# Shaping a minibinder against LptC

The starting design is an 81-residue minibinder that rests four strands, a long loop and a helix against its target, the LPS export ABC transporter periplasmic protein LptC from Chryseobacterium.

Target sequence: MVTQKTVIGFLIYLSFFSMFSCQSAELEHVRSKLLKKIQGFETANFPLLYFDRLYILEGTYITKGKFNIVPPKLEMHRGSDLKKHEDYIIFNSNGTVEKLYAENEKTAEQLLGKDTSGSNAVLYMKGGRFFIDAIQAFKMGGGFGTYRQEIKFENNKLFIQNGANCSVYLPVVKP

Starting binder: MKKYKVKAIIIPLEENILKVELEVDGVEFFILVNYKKIENKVKVSNIGFFEPYDDPEKYRVLKDDLKEILEKVIEIYLKLK

The two are predicted to dock like this:
Amino acid sequence: MVTQKTVIGFLIYLSFFSMFSCQSAELEHVRSKLLKKIQGFETANFPLLYFDRLYILEGTYITKGKFNIVPPKLEMHRGSDLKKHEDYIIFNSNGTVEKLYAENEKTAEQLLGKDTSGSNAVLYMKGGRFFIDAIQAFKMGGGFGTYRQEIKFENNKLFIQNGANCSVYLPVVKP
Amino acid sequence: MKKYKVKAIIIPLEENILKVELEVDGVEFFILVNYKKIENKVKVSNIGFFEPYDDPEKYRVLKDDLKEILEKVIEIYLKLK
Repeated sequence: MVTQKTVIGFLIYLSFFSMFSCQSAELEHVRSKLLKKIQGFETANFPLLYFDRLYILEGTYITKGKFNIVPPKLEMHRGSDLKKHEDYIIFNSNGTVEKLYAENEKTAEQLLGKDTSGSNAVLYMKGGRFFIDAIQAFKMGGGFGTYRQEIKFENNKLFIQNGANCSVYLPVVKP
Repeated sequence: MKKYKVKAIIIPLEENILKVELEVDGVEFFILVNYKKIENKVKVSNIGFFEPYDDPEKYRVLKDDLKEILEKVIEIYLKLK
């Protein structure tokens, strides 16, 4: 039962452009290059990481430069009465990565992708370090690119570098 | 009771994948959006990977609302096309 209702009032202007084939071709080009990074992907190369299992965001902290996995103070993001959705991430066995923003685990599982054709992010290893590369959209005329996040894992926790922030994820428990 | 002034340009790319150029109260976002229709409702699955490029404080404030805004914008788009 909900006794309060959040009302979002907005005015929407929509424009429809006939340049769809150019944007689609640019996306496919960038995705093709991204997917080359997971050719021959083997989950065995990531023995401390769960695949096909949701991780949920526990919290974040400020790193001030270096990717330090010993946080002094963690800003908690779970259990807030103001937060309507949880942040989830899942690593697929084929090397693709999905970030999901959902009310709960069941809803997140309903949102999962099915194949690599729509995948916008990949997990890979380079030089003993682990990364997620993801597709980024730019303003019209700028097309698409990629950006990289370094990840680390220790003591069953996943750490993802987000600029000056580090995000900490916990695996969702499976029997 | 939040109110936003929203402008959106939607560029269809593939089945269930859109590029959305979104302006929310003057703040611009350029988002590669995956969505699904679940029980005739639009649900956005992926909006989180652009965090490193935006002001982290602004992004965190808007994050929950951004998902709802995108879902409404896409619902309107699908009804109009």

The binder's first three strands meet target residues including Gln23, Leu27 and Ala137 to Met140. The loop after strand 4 lies against target Lys99 and Tyr147, and the helix reaches target Lys83 to His85 and Tyr101.

Every structure here is predicted, and every effect comes from comparing computed interfaces, not from measurement. Each design mutates the parent, meaning the best binder so far.

## Strand 4 and the long loop

What does p.Gly48Asp/p.Val61Glu do?

The pair is computed to be favorable and is carried forward. In the binder's loop, Gly48 only grazes target Lys99, whereas Asp48 forms a salt bridge with it and a hydrogen bond to target Tyr147. Helix position 61 has no lasting contact before or after. The loop's new carboxylate is therefore the likelier cause, though it is not tested alone.

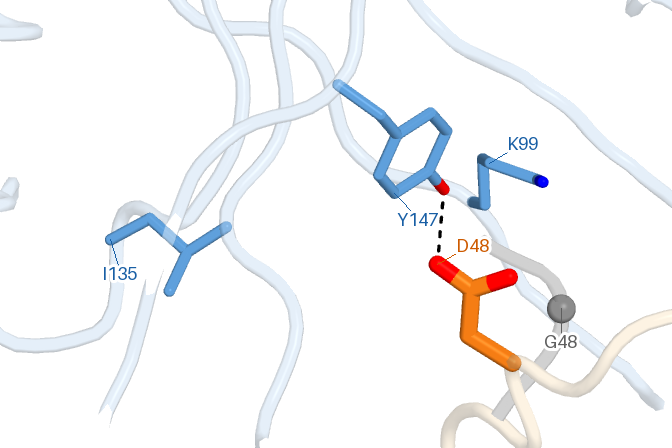
The p.Gly48Asp site beside target Lys99, Ile135 and Tyr147, with the old residue gray, the new one orange and the target's residues blue. Each close-up shows one of several predicted models, with close polar atoms joined by dashes; the description keeps to bonds found in a majority of the models.

How does p.Ser45Ala/p.Asp55Asn fare?

This design is computed to be favorable and becomes the parent. On strand 4, Ala45 keeps serine's backbone hydrogen bond to target Tyr101 and its contact with target Leu111. The binder shifts, so that its now neutral loop residue Asn55 brushes target Asn165 and its Pro56 settles there too. These modest changes do not single out a cause.

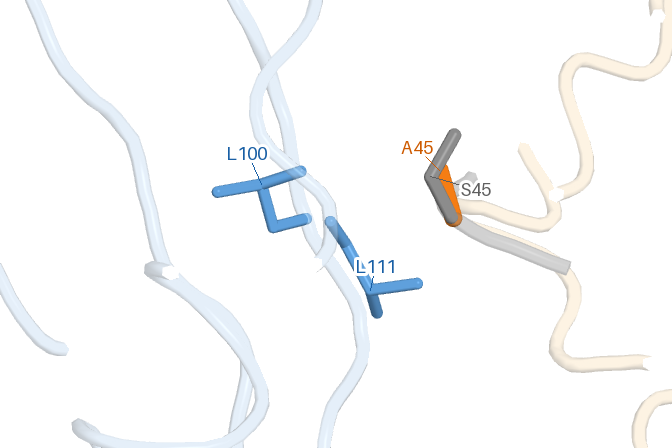
The p.Ser45Ala site with target Leu100 and Leu111.

## The first three strands

What comes of p.Ile17Leu/p.Phe30Leu?

The effect is computed to be neutral, so the parent stays. Position 17 on strand 2 remains at the fringe of the interface. On strand 3, Leu30 lies against target Phe138 and Lys139 as phenylalanine does, suggesting that this patch does not require an aromatic ring.

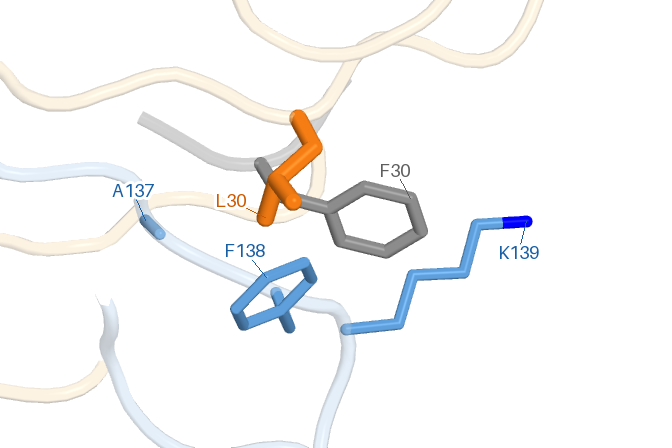
The p.Phe30Leu site with target Ala137, Phe138 and Lys139.

What about p.Ile11Val/p.Ile17Thr/p.Lys36Arg?

Together they are computed to be neutral and are not kept. The binder's Arg36 gains a salt bridge to target Glu98, but its shorter Val11 loses target Met140, and its Thr17 makes no stable contact. Gains and losses may cancel.

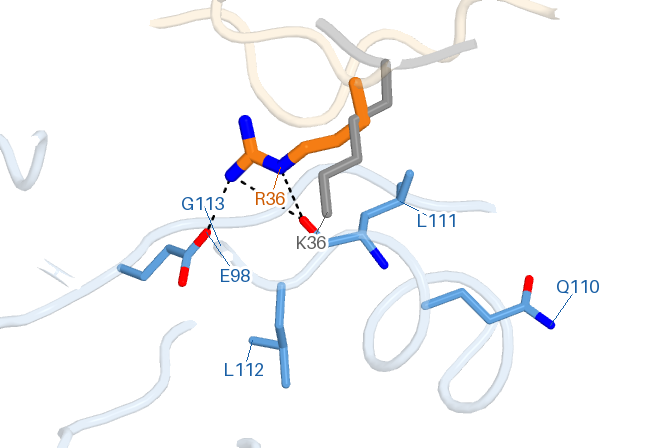
The p.Lys36Arg site with target Glu98 and Gln110 to Gly113.

## The helix and the surrounding interface

How does p.Tyr4Gln/p.Lys67Pro/p.Ile76Tyr compare with the parent?

It is computed to be favorable, and all three mutations carry forward. In the helix, Pro67 still rests on target His85 and Tyr101, though without lysine's hydrogen bond. The binder's Gln4, near its N terminus, skims target Leu82, while helix position 76 has no steady partner either way. The binder repositions, and its Asn46 gains backbone hydrogen bonding with target Lys99. This new seating may matter more than any one side chain.

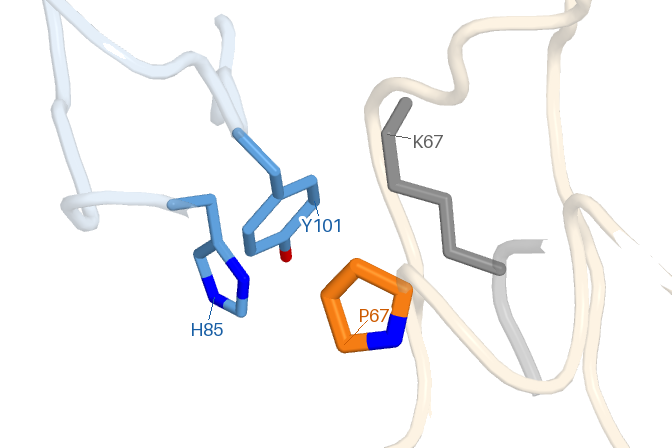
The p.Lys67Pro site with target His85 and Tyr101.

What follows from p.Pro12Trp/p.Phe50Met/p.Lys63His?

The combination is computed to be strongly unfavorable and is dropped. In the loop, Phe50 lies against target Tyr147 and Gly163, whereas Met50 meets target Gln136 in a shifted pose. The bulky Trp12 on strand 1 finds little to touch, and His63 in the helix reaches target Tyr101. Losing the phenyl ring's packing is one plausible cost.

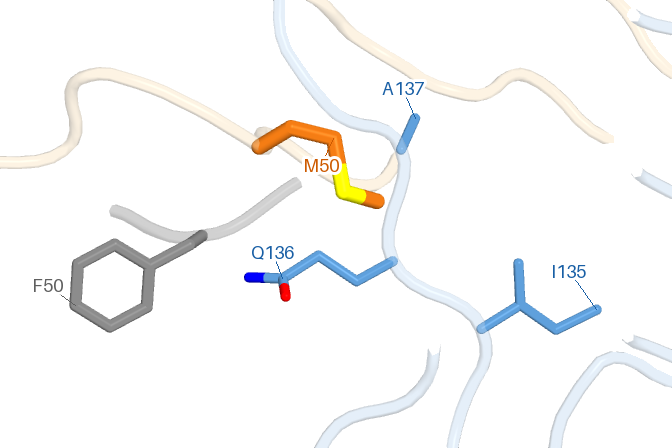
The p.Phe50Met site with target Ile135 to Ala137, the old binder overlaid on the new pose.

And p.Phe50His/p.Asp64Glu?

Computed to be strongly unfavorable, this pair is discarded. The binder's more polar His50 keeps target Tyr147 but trades Gly163 for Gln136. In the helix, Asp64 hydrogen-bonds to target His77, while the longer Glu64 bonds to target Lys84, His85 and Tyr101 as the binder moves. The new bonds apparently do not make up for the arrangement lost.

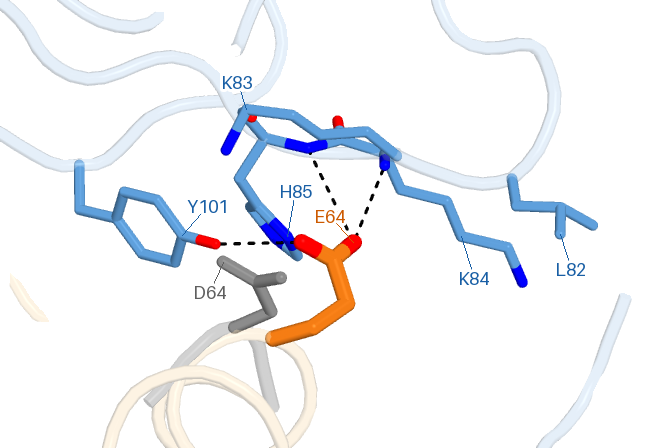
The p.Asp64Glu site with target Leu82 to His85 and Tyr101, the old binder overlaid on the new pose.

What is the effect of p.Glu21Lys/p.Ala45Gly/p.Tyr76Ser?

It is computed to be highly unfavorable, and the parent stands. On strand 2, Glu21 lies against target Lys139 and hydrogen-bonds to the backbone of target Met140. Lysine loses both interactions and brings a positive charge near the target's own, a likely penalty. Binder positions 45 and 76 show no change in contacts, although glycine could loosen strand 4.

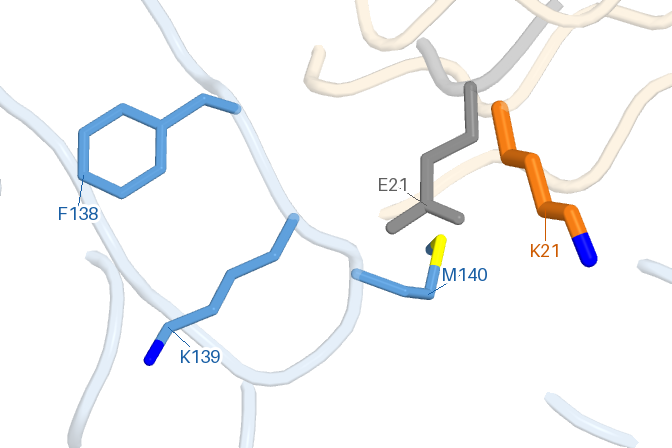
The p.Glu21Lys site with target Phe138, Lys139 and Met140.

Where does p.Asp64Glu/p.Pro67Lys lead?

The design is computed to be strongly unfavorable and is set aside. The pose changes, and both helix positions let go of the target: 64 of His77 and Gly79, and 67 of His85 and Tyr101. Compact side chains may suit this face, but neither mutation is isolated.

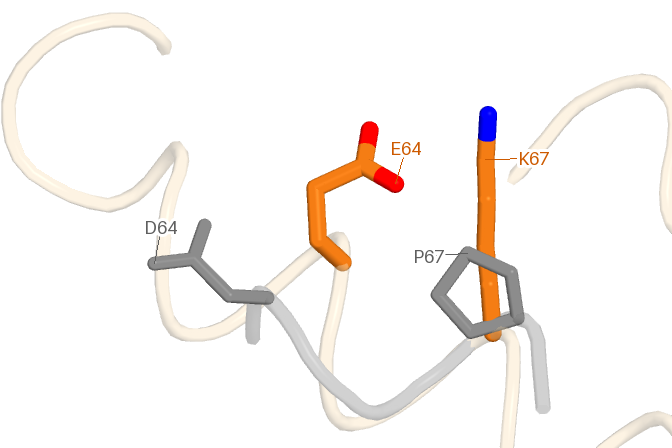
The p.Asp64Glu/p.Pro67Lys sites, the old binder overlaid on the new pose, with no target residue near enough to draw.

What happens with p.Tyr53Trp/p.Asp65Ser?

The change is computed to be neutral, leaving the parent in place. In the loop, Trp53 keeps target Ala164 but loses target Gly65 and Gly163. In the helix, Ser65 gives up aspartate's hydrogen bonds to target Ser80. The contacts do not explain why these losses are tolerated.

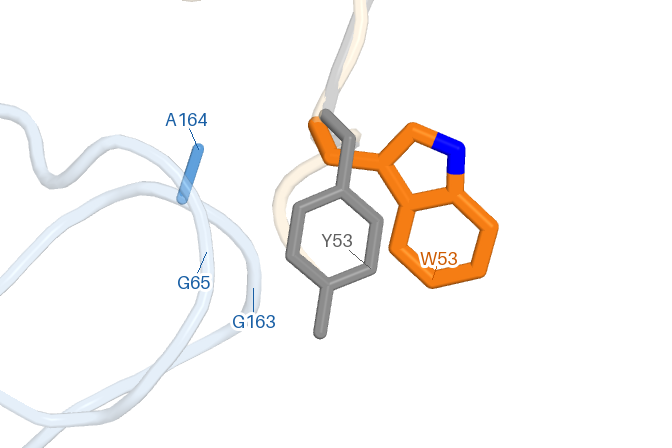
The p.Tyr53Trp site with target Gly65, Gly163 and Ala164.

How does p.Ile11Glu/p.Asn34His/p.Tyr53Leu turn out?

The trio is computed to be strongly unfavorable and is not adopted. On strand 3, His34 loses asparagine's hydrogen bond to target Asn120. The binder's Leu53 leaves the tyrosine's patch for target Asn165, and its Glu11 gains contact with target Gln23 and Met140. The pose also shifts and binder Asn46 loses its bonds to target Lys99, so the cost may be spread over several sites.

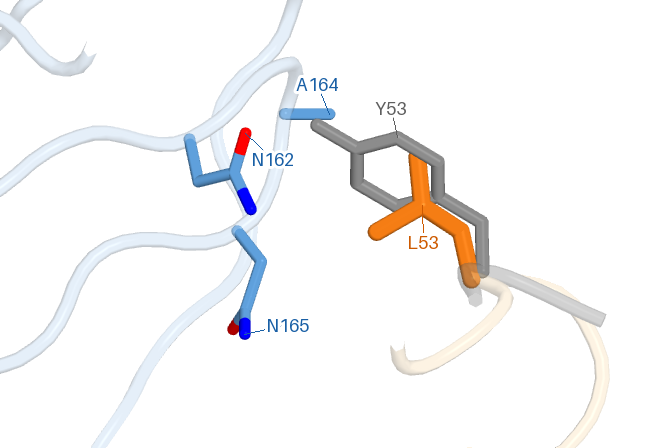
The p.Tyr53Leu site with target Asn162, Ala164 and Asn165, the old binder overlaid on the new pose.

What does p.Ile47Val/p.Glu61Asp/p.Glu68Arg do?

It is computed to be neutral and is not retained. The loop's Val47 still touches target Tyr101 but loses the backbone bond to target Lys99. In the helix, Asp61 gains a hydrogen bond to target His77, while Arg68 keeps only target Leu82, shedding the bonds to Lys84 and His85. A new backbone bond from binder Val44 to target Tyr101 may help compensate.

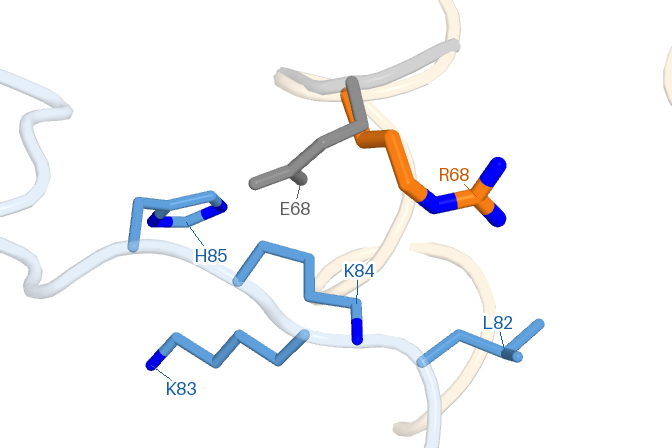
The p.Glu68Arg site with target Leu82 to His85.

## Around target Lys99 and Tyr101

How does the interface respond to p.Asp48Ile/p.Tyr76Ser?

The pair is computed to be highly unfavorable and is dropped. The binder's Ile48 touches target Ala134 and Tyr147 but cannot supply aspartate's salt bridge or hydrogen bond, and its loop neighbors lose backbone bonds. Helix position 76 still has no stable contact, which points to the lost carboxylate without ruling out an indirect effect of serine.

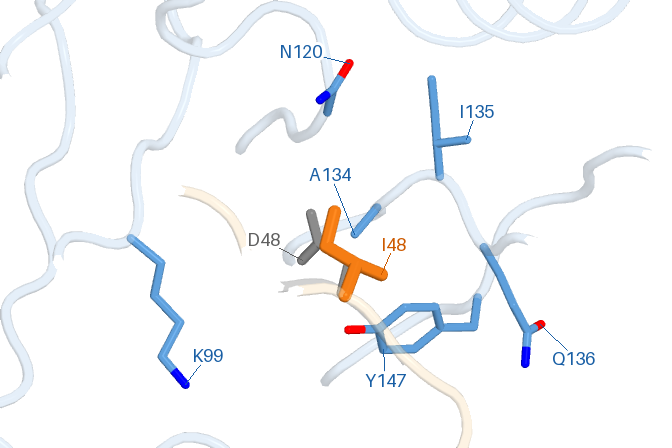
The p.Asp48Ile site with target Lys99, Ala134 and Tyr147.

What about p.Lys36Tyr/p.Asp48Ser?

This design is computed to be unfavorable, so the parent remains. The binder's Ser48 bonds to the backbone of target Ile135 instead of engaging target Lys99 and Tyr147. On strand 3, Tyr36 trades a hydrogen bond to target Gln110 for contact with target Lys114. Polarity without charge seems insufficient at position 48, though tyrosine may share the cost.

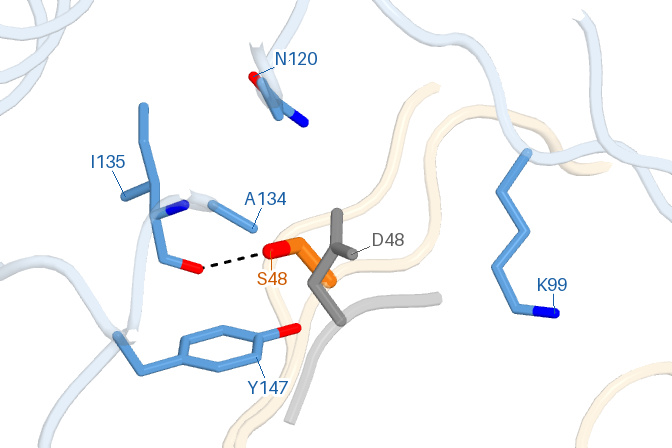
The p.Asp48Ser site with target Lys99, Ile135 and Tyr147.

What results from p.Val44Phe/p.Ile69Leu?

These mutations are computed to be strongly unfavorable and are discarded. On strand 4, Phe44 gains a backbone bond to target Tyr101, while helix position 69 loses its light touch on target Leu82. The binder's loop loses backbone bonds to target Lys99 and Ala164, suggesting indirect disruption.

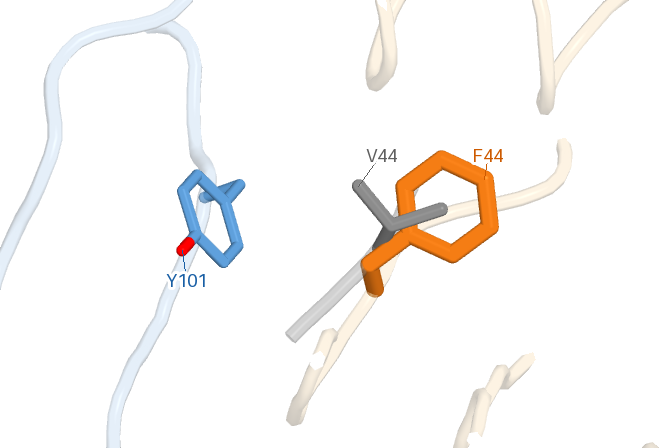
The p.Val44Phe site with target Tyr101.

## The whole interface

The best design carries p.Tyr4Gln/p.Ser45Ala/p.Gly48Asp/p.Asp55Asn/p.Val61Glu/p.Lys67Pro/p.Ile76Tyr. It is computed to be far more favorable than the start, and its interface is predicted with confidence.

Its sequence: MKKQKVKAIIIPLEENILKVELEVDGVEFFILVNYKKIENKVKVANIDFFEPYDNPEKYRELKDDLPEILEKVIEYYLKLK

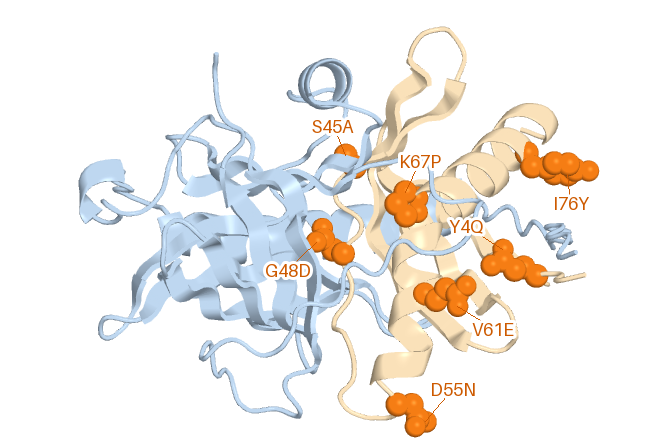
The whole final complex, with the target pale blue, the binder pale orange and side chains that differ from the start as orange spheres.

The predictions favor a binder loop whose backbone bonds to target Lys99, Tyr147, Asn162 and Ala164. Its best-supported side chain is aspartate at 48, with more tentative support for phenylalanine at 50 and an aromatic ring at 53. On the strands, the favored design has hydrophobic residues at 13, 30 and 32, glutamate at 21, and hydrogen-bonding Lys19 and Asn34. Its helix offers Arg60 to target Glu75, Asp64 to target His77 and Pro67 to target His85 and Tyr101.

Because the mutations come in groups, the cautions are inferences. The predictions argue against removing the binder's charge at 48, reversing it at 21, lengthening Asp64, replacing Phe50 with methionine or histidine, or adding bulk at 44, especially where the loop's backbone bonds give way.